Client: A phenylalanine sits amid the helices of this site, surrounded by aliphatic side chains and a rim of polar ones. The target is a phage gp6-like head-tail connector protein from Ligilactobacillus agilis, possibly just one domain of it.

Target sequence: MVTVEDLKNSLRIDNVEDDKLIQTFINSAESYIKSAVGKQADSLENDDRYKVAVIFLAGMYYQKRAETEVKIPYQIRSIIGQLQAEYQ

Starting nanobody: QVQLQESGGGLVQPGGSLRLSCAASGSTVAYAAIGWYRQAPGKQREPVAISASDEVTAYAEPVKGRFTISRDNAQNKVYLQMNSLKPEDTAVYYCWLFDFRESDESWGQGTQVTVSS

This is the structural model for those sequences.
């Protein structure tokens, strides 16, 4: 499970000011990846690749929170693709 | 300007070990997602190891248990320790960095790893 502290460690945030906002972005990232994977998405919670993808995507949401669309780099989309293939 | 320079590649026998190094400048490894990707001849570049932080790291299934990604924040370097190497690991290995603050990714020029008798 990806926590607010996991994301704060990656972004090197050392205060609690944005904790609720960060949780919202984690939830959005999890929903996006689980929707993209589809079947067996609830099995993802223990996969390290899923955790990395959630942190990366939520971190992008946090840094680009004023924008209407966030483009996911190919390198992260390839991880999601591996998860899709494995958790069919 | 972010620049990544890999080193440590080479020719090694099956079962051997190599440690790849990636020196970063123009960005700090401490505020970044880091990773190693590889590209074998005729294949697409694929993720090998990606670390969002020291506690949140993922490996491609074929390298799990054999490869370890790490970072040295003081020297601003990224490493890939590769143990129990197999011929299937032969590829150009690329260092990758994503700076969350700038929302920018950077790639090294690659270092060749060849595993052969």
């Amino acid at each position: 499970m990806v926590t607010v502290e996991d994301l704060k460690n990656s972004l090197r945030i050392d205060n609690v000011e944005d904790d609720k906002l960060i949780q919202t972005f984690i939830n959005s990232a999890e929903s996006y990846i689980k929707s993209a994977v589809g079947k067996q998405a609830d099995s993802l919670e223990n996969d390290d690749r899923y955790k990395v993808a959630v942190i990366f995507l939520a971190g992008m949401y946090y840094q680009k929170r004023a924008e209407t669309e966030v483009k996911i780099p190919y390198q992260i989309r390839s991880i999601i693709g591996q998860l899709q293939a494995e958790y069919q | 300007q972010v620049q990544l320079q890999e080193s440590g590649g080479g020719l090694v026998q099956p079962g051997g070990s190599l440690r790849l190094s990636c020196a970063a400048s123009g960005s700090t490894v401490a505020y970044a997602a880091i990773g190693w990707y590889r590209q074998a001849p005729g294949k697409q570049r694929e993720p090998v190891a990606i670390s969002a932080s020291d506690e949140v790291t993922a490996y491609a299934e074929p390298v799990k248990g054999r490869f370890t990604i790490s970072r040295d924040n003081a020297q601003n370097k990224v490493y890939l320790q590769m143990n129990s190497l197999k011929p299937e690991d032969t590829a150009v290995y690329y260092c990758w960095l994503f700076d969350f603050r700038e929302s920018d990714e950077s790639w090294g020029q690659g270092t060749q790893v060849t595993v052969s008798s």

How do the two meet?

Consultant: Every structure and outcome here is a computed prediction, untested by experiment. Numbering is sequential along each chain, rather than by an antibody scheme. That phenylalanine is target Phe56, covered by binder Ala33, Trp96, Phe98 and Phe100. The binder's CDR2 loop lies across target Ser10, Val52 and Ile55. Each candidate is made from, and compared with, the best design so far, which we call the reference.

Client: What do Y31H in CDR1 and E105L in CDR3 do together?

Consultant: The candidate is predicted to bind about as well as the starting design. Binder His31 rests against target Arg12 as the tyrosine does. Binder Leu105 leans on target Gln75, which the glutamate only grazes, while binder Trp107 shifts from Gln75 to Tyr74. The rearrangement brings no net gain, so neither substitution is kept.

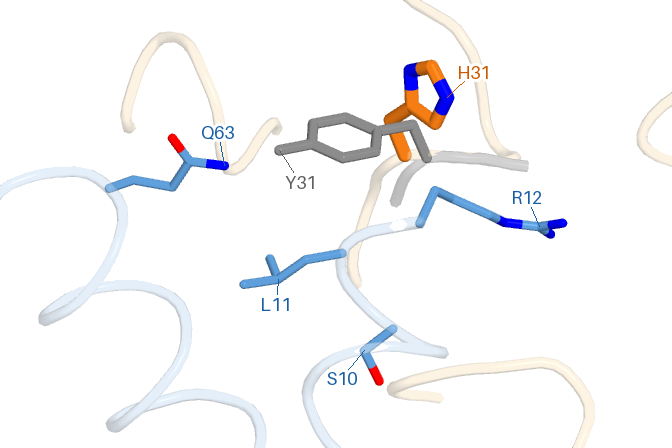
Y31H near target Arg12, with the old side chain gray, the new one orange and target residues blue. Each close-up shows one of several predicted models, with close polar atoms joined by dashes; the text goes by what most predictions agree on, which may be fewer bonds.

Client: And A52Y in CDR2 with F100W in CDR3?

Consultant: That pair is computed to be unfavorable, and no reliable pose emerges. In the reference, binder Ala52 sits against target Ile55 and makes a backbone hydrogen bond to Ser10, while binder Phe100 fits against target Leu11, Phe56 and Gly59. Both replacements are bulkier, so crowding is plausible, though either could be responsible.

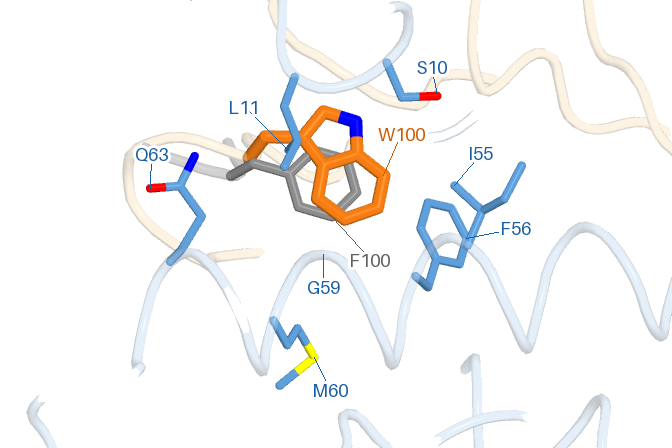
F100W among target Leu11, Phe56, Gly59 and Met60.

Client: What about I50L, in CDR2?

Consultant: Predicted binding is essentially unchanged. Leucine covers target Val52 and Ile79 just as isoleucine does, and binder Pro47 picks up target Gln82. This greasy patch seems to accept either branching pattern. Ile50 stays.

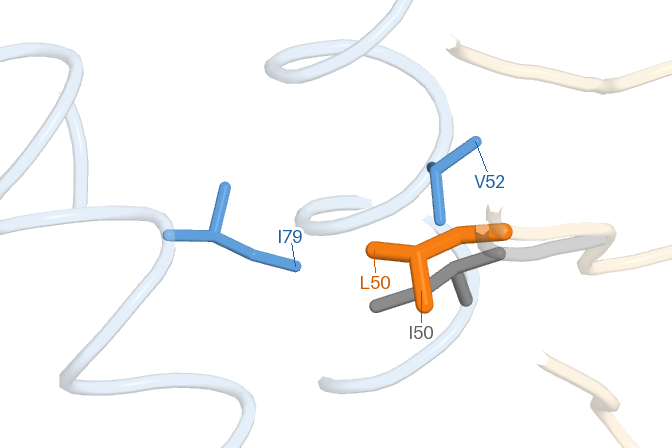
I50L beside target Val52 and Ile79.

Client: How does R101K in CDR3 fare?

Consultant: By the model, it is no more or less likely to bind. Both side chains are long and positive, and both merely brush target Gln63, so little changes at the interface. The reference stands.

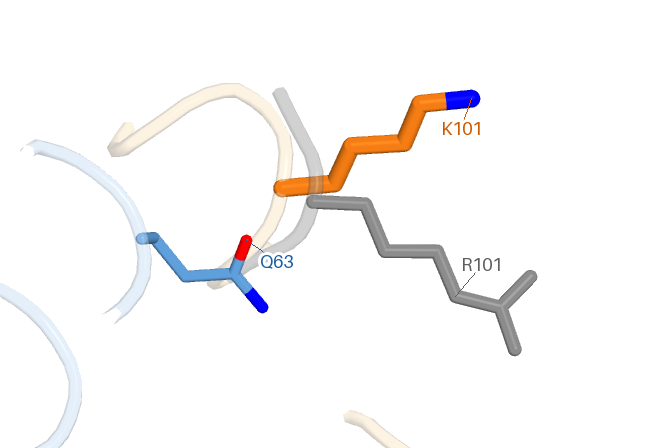
R101K next to target Gln63.

Client: Suppose CDR2 takes S53A and V56R.

Consultant: The candidate is predicted to bind worse, and its placement becomes uncertain. Binder Ser53 ordinarily touches target Ser10, and binder Val56 nestles among target Asp6, Lys51, Val52 and Ile55. A long, charged arginine may fit poorly beside those aliphatic groups and the lysine, but losing the serine hydroxyl could also matter.

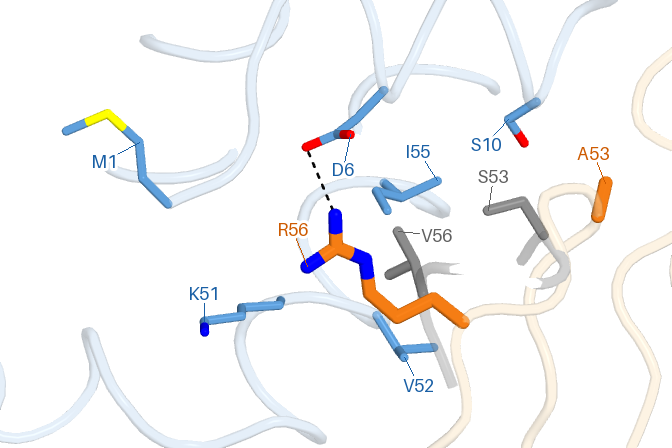
V56R and S53A with target Asp6, Ser10, Lys51, Val52 and Ile55.

Client: What of S53E, paired with S103R in CDR3?

Consultant: Weaker binding is predicted, with no dependable pose. Glutamate puts charge and bulk where the binder's small Ser53 meets target Ser10. Binder Ser103 lies at the fringe of target Gln63 and Lys64, where arginine might be repelled by the lysine. The effects cannot be separated, and both serines stay.

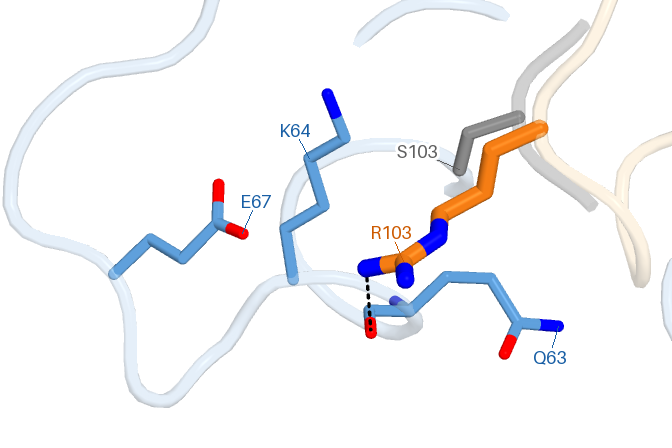
S103R near target Gln63, Lys64 and Glu67.

Client: And Y31I on its own?

Consultant: It is computed to be neutral. Isoleucine lies against target Arg12, as tyrosine and histidine do, which suggests that this contact needs no aromatic ring. The starting design remains the reference.

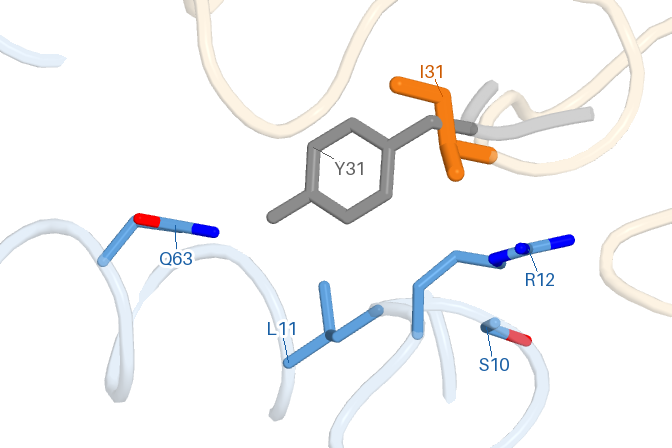
Y31I beside target Leu11 and Arg12.

Client: What happens with A58T in CDR2, plus F100A and R101Y in CDR3?

Consultant: This candidate is less likely to bind, by the model, which cannot place it with confidence. Binder Ala58 faces target Asp48, Arg49 and Val52 in the reference, and binder Arg101 hardly reaches the target. Stripping the Phe100 ring from target Leu11, Phe56 and Gly59 is an obvious suspect, since alanine cannot fill that space, but the other substitutions may contribute.

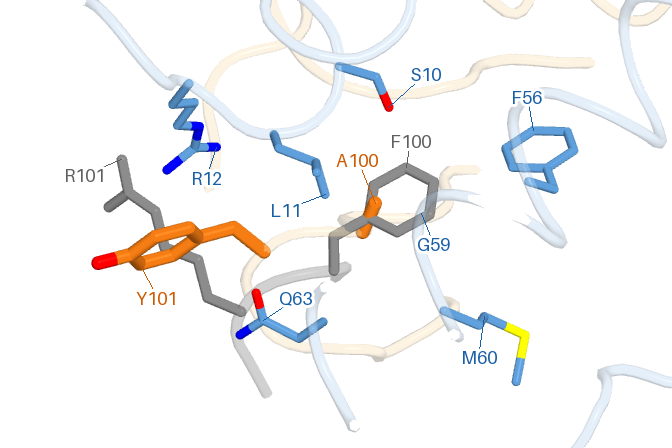
F100A and R101Y with target Leu11, Phe56, Gly59 and Gln63.

Client: How about V56I in CDR2 with W96Q in CDR3?

Consultant: The candidate is predicted to bind far more tightly and becomes the reference. Binder Ile56 keeps the valine's neighbors, target Asp6, Lys51, Val52 and Ile55, while offering an extra carbon. Binder Gln96 gives up the tryptophan's packing on target Phe56 and Gln75, and hydrogen-bonds to Gln75 instead.

The framework settles differently too. Binder Tyr37 and Trp107 leave target Gln75, Tyr37 and the Arg45 backbone engage target Tyr74, and Pro47 meets target Ser78. A smaller, polar residue at 96 may permit this seating, though neither substitution can take the credit alone.

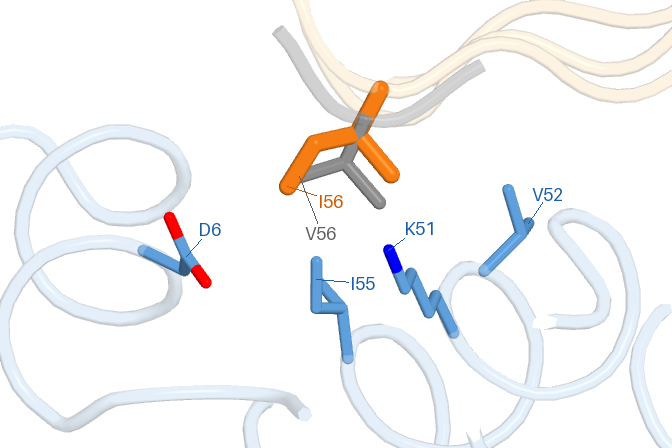
V56I among target Asp6, Lys51, Val52 and Ile55.

Client: With those in place, what does A58M do?

Consultant: It is computed to be favorable and is carried forward. In this reference, the alanine reaches only target Asp48 and Arg49. Methionine keeps them and extends to target Val52 and Ile79, so its flexible, nonpolar chain probably fills spare room over that patch. The gain comes despite binder Glu55 approaching the like charge of target Asp6.

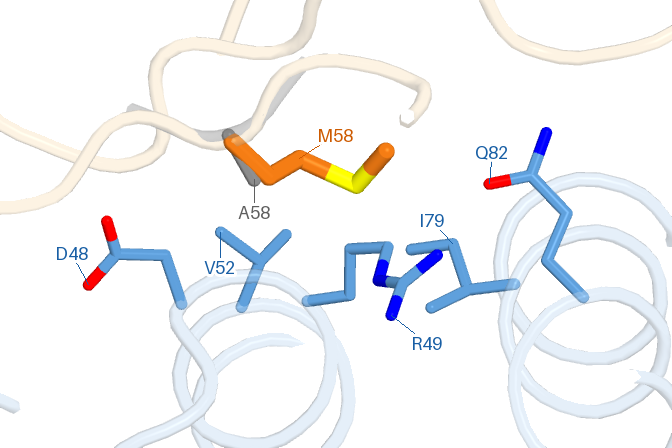
A58M with target Asp48, Arg49, Val52 and Ile79.

Client: And shortening a CDR3 side chain with E105D?

Consultant: The candidate is predicted to bind about equally well, so Glu105 stays. The glutamate now lies against target Tyr74 and forms a salt bridge with Arg77, whereas aspartate holds no lasting contact. Those interactions apparently add little, as is common for salt bridges exposed to water.

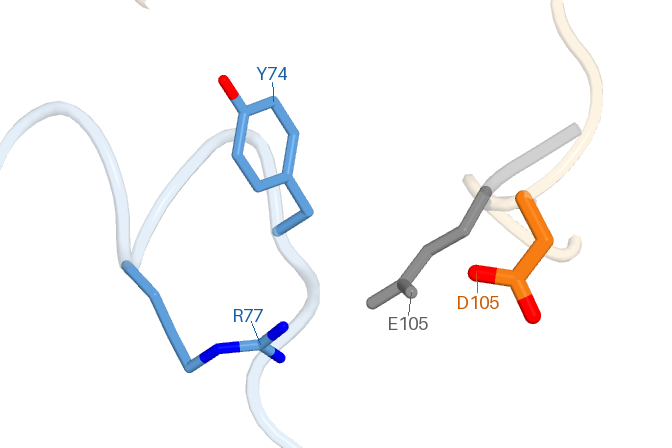
E105D near target Tyr74 and Arg77.

Client: What does F98N do in CDR3?

Consultant: It is predicted to weaken binding and is set aside. The binder's ring spans target Phe56, Met60, Pro73 and Gln75, while asparagine retains only Phe56. Binder Ala30 also loses its backbone hydrogen bond to target Arg12. In this setting, reduced nonpolar coverage is a reasonable explanation.

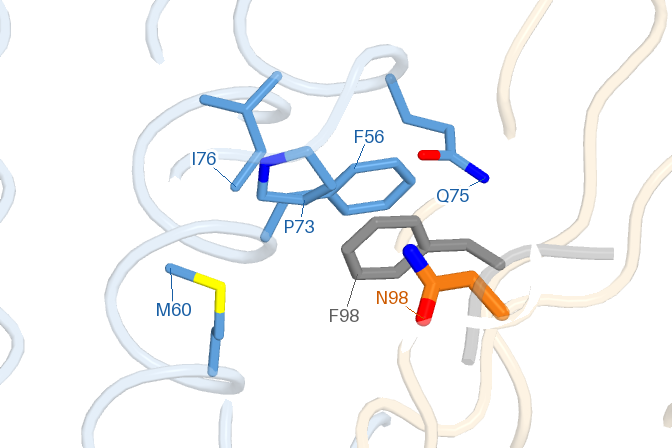
F98N with target Phe56, Met60, Pro73, Gln75 and Ile76.

Client: What about Y31R?

Consultant: By the model, this candidate is more likely to bind, and it takes over as the reference. Binder Arg31 preserves the tyrosine's contact with target Arg12, adding a salt bridge to Asp14 and a hydrogen bond to the Asn9 backbone. The backbone of binder Thr28 also bonds to Arg12. Arginine's reach and charge may supply what histidine and isoleucine do not.

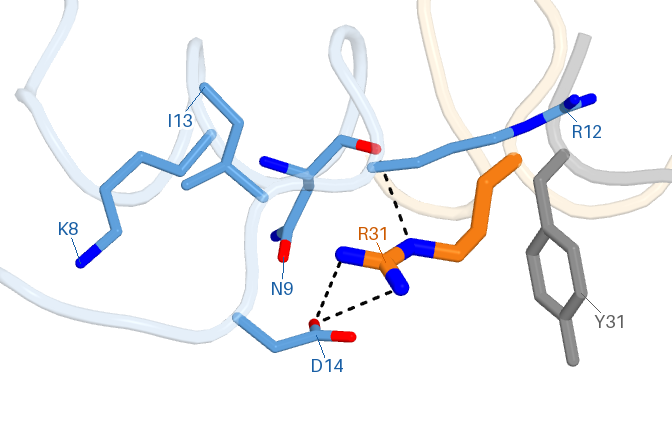
Y31R beside target Asn9, Arg12 and Asp14.

Client: Now take A52V and T57A in CDR2, together with F98N.

Consultant: The combination is predicted to bind better, and all three are kept. Binder Val52 preserves the alanine's backbone bond to target Ser10 and its packing on target Val52 and Ile55, and also reaches Phe56. Binder position 57 stays marginal as either residue. Asn98 again touches only target Phe56, but binder Phe100 now covers Met60, and binder Arg101 bonds to the target's Gln63 backbone.

Since F98N alone is unfavorable in the earlier setting, valine may be compensating, though nothing isolates its share. Binder Arg31 also loses its links to target Asn9 and Asp14, so those appear dispensable here.

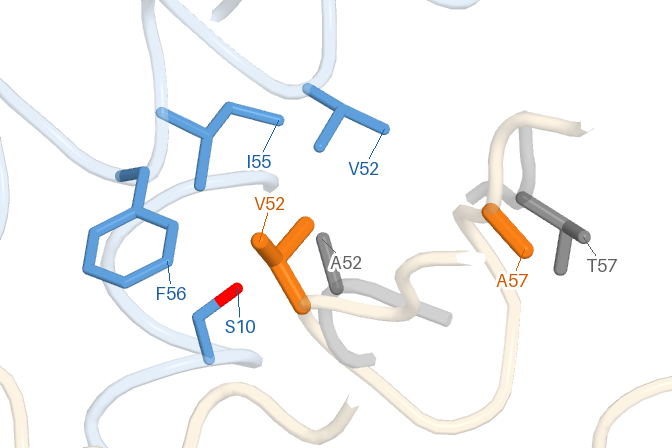
A52V and T57A with target Ser10, Val52, Ile55 and Phe56.

Client: How do N98S and E102R fare in CDR3?

Consultant: Together they are computed to be unfavorable, and neither is adopted. Serine touches target Phe56 as asparagine does. Binder Glu102 skims target Met60 and Pro73, while arginine finds no steady partner. Next door, binder Ser103 loses its hydrogen bonds to target Lys64 and the Lys71 backbone, although binder Glu105 gains bonds to target Tyr74 and Arg77. Reversing a charge near those lysines may unsettle the loop, but N98S could share the blame.

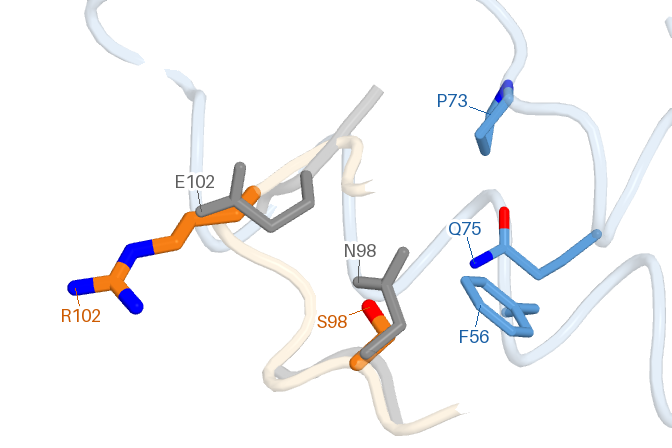
N98S and E102R near target Phe56, Pro73 and Gln75.

Client: And V52S in the binder?

Consultant: The candidate is predicted to bind far more weakly, so valine stays. Serine keeps the backbone bond to target Ser10 and the contact with Ile55, but lets go of target Val52 and Phe56. Binder Ile56 also slips off target Lys51. A small hydroxyl side chain seems a poor substitute for branched hydrocarbon in this hydrophobic hollow.

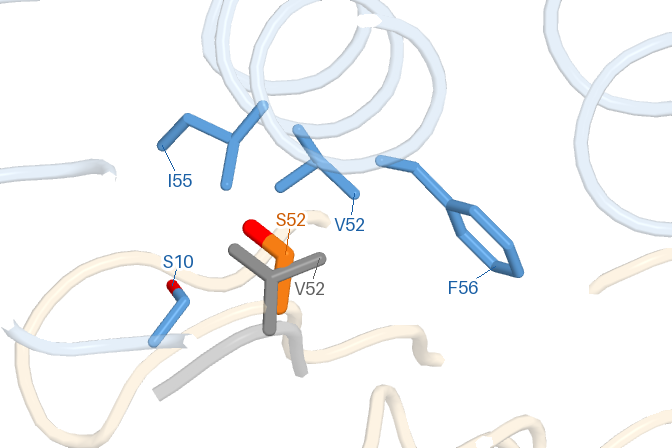
V52S among target Ser10, Val52, Ile55 and Phe56.

Client: What does M58Y do?

Consultant: Worse binding is predicted, and Met58 is retained. Tyrosine still contacts target Asp48, Arg49 and Val52, but trades Ile79 for a hydrogen bond to Gln82. Binder Pro47 loses its own backbone bond to Gln82, and binder Val52 parts from target Val52. The rigid ring probably fits less snugly than methionine, and the new bond does not make up for it.

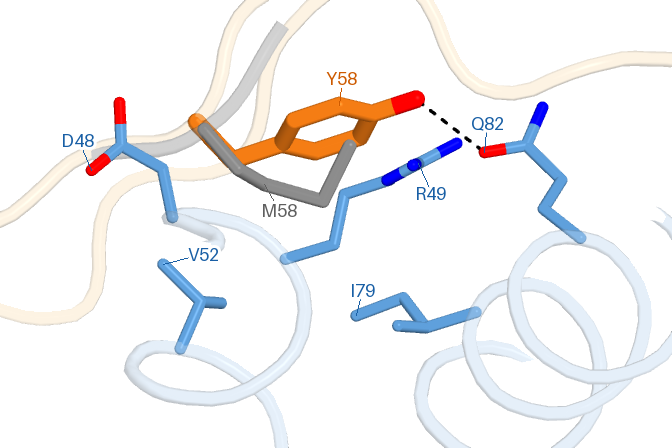
M58Y with target Asp48, Arg49, Val52, Ile79 and Gln82.

Client: Which design comes out best overall?

Consultant: The one carrying Y31R, A52V, V56I, T57A, A58M, W96Q and F98N. It is predicted to bind far better than the starting nanobody, with a confidently modelled interface.

Final sequence: QVQLQESGGGLVQPGGSLRLSCAASGSTVARAAIGWYRQAPGKQREPVAISVSDEIAMYAEPVKGRFTISRDNAQNKVYLQMNSLKPEDTAVYYCQLNDFRESDESWGQGTQVTVSS

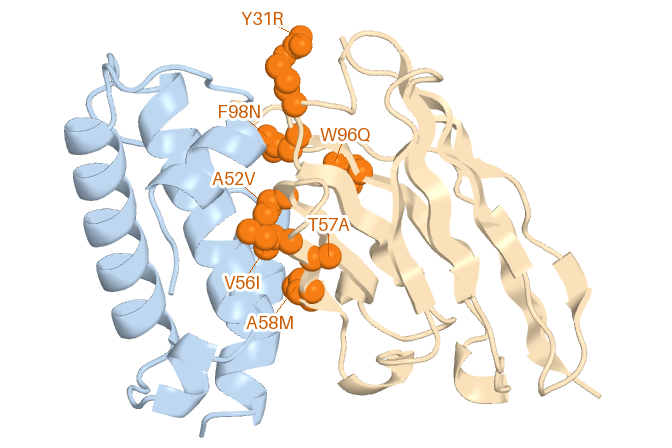
The whole final complex, with the target pale blue, the binder pale orange and side chains that differ from the start as orange spheres.

Client: So what does this target want from a binder?

Consultant: The predictions favor nonpolar coverage of target Val52, Ile55, Phe56 and Ile79. On the binder, that means valine at 52, a flexible methionine at 58 and isoleucine or leucine at 50, with Phe100 retained over target Phe56 and Gly59. Isoleucine at binder 56 is favored together with glutamine at 96, which offers target Gln75 a hydrogen bond. At the rim, arginine is preferred at binder 31, while conservative swaps at 101 and 105 matter little.

The predictions argue against serine at binder 52, tyrosine at 58, and giving up the ring at 98 with no other change. With less certainty, because these substitutions come in groups, they also discourage tyrosine at 52, resizing Phe100, and placing glutamate at 53 or arginine at 56, 102 or 103.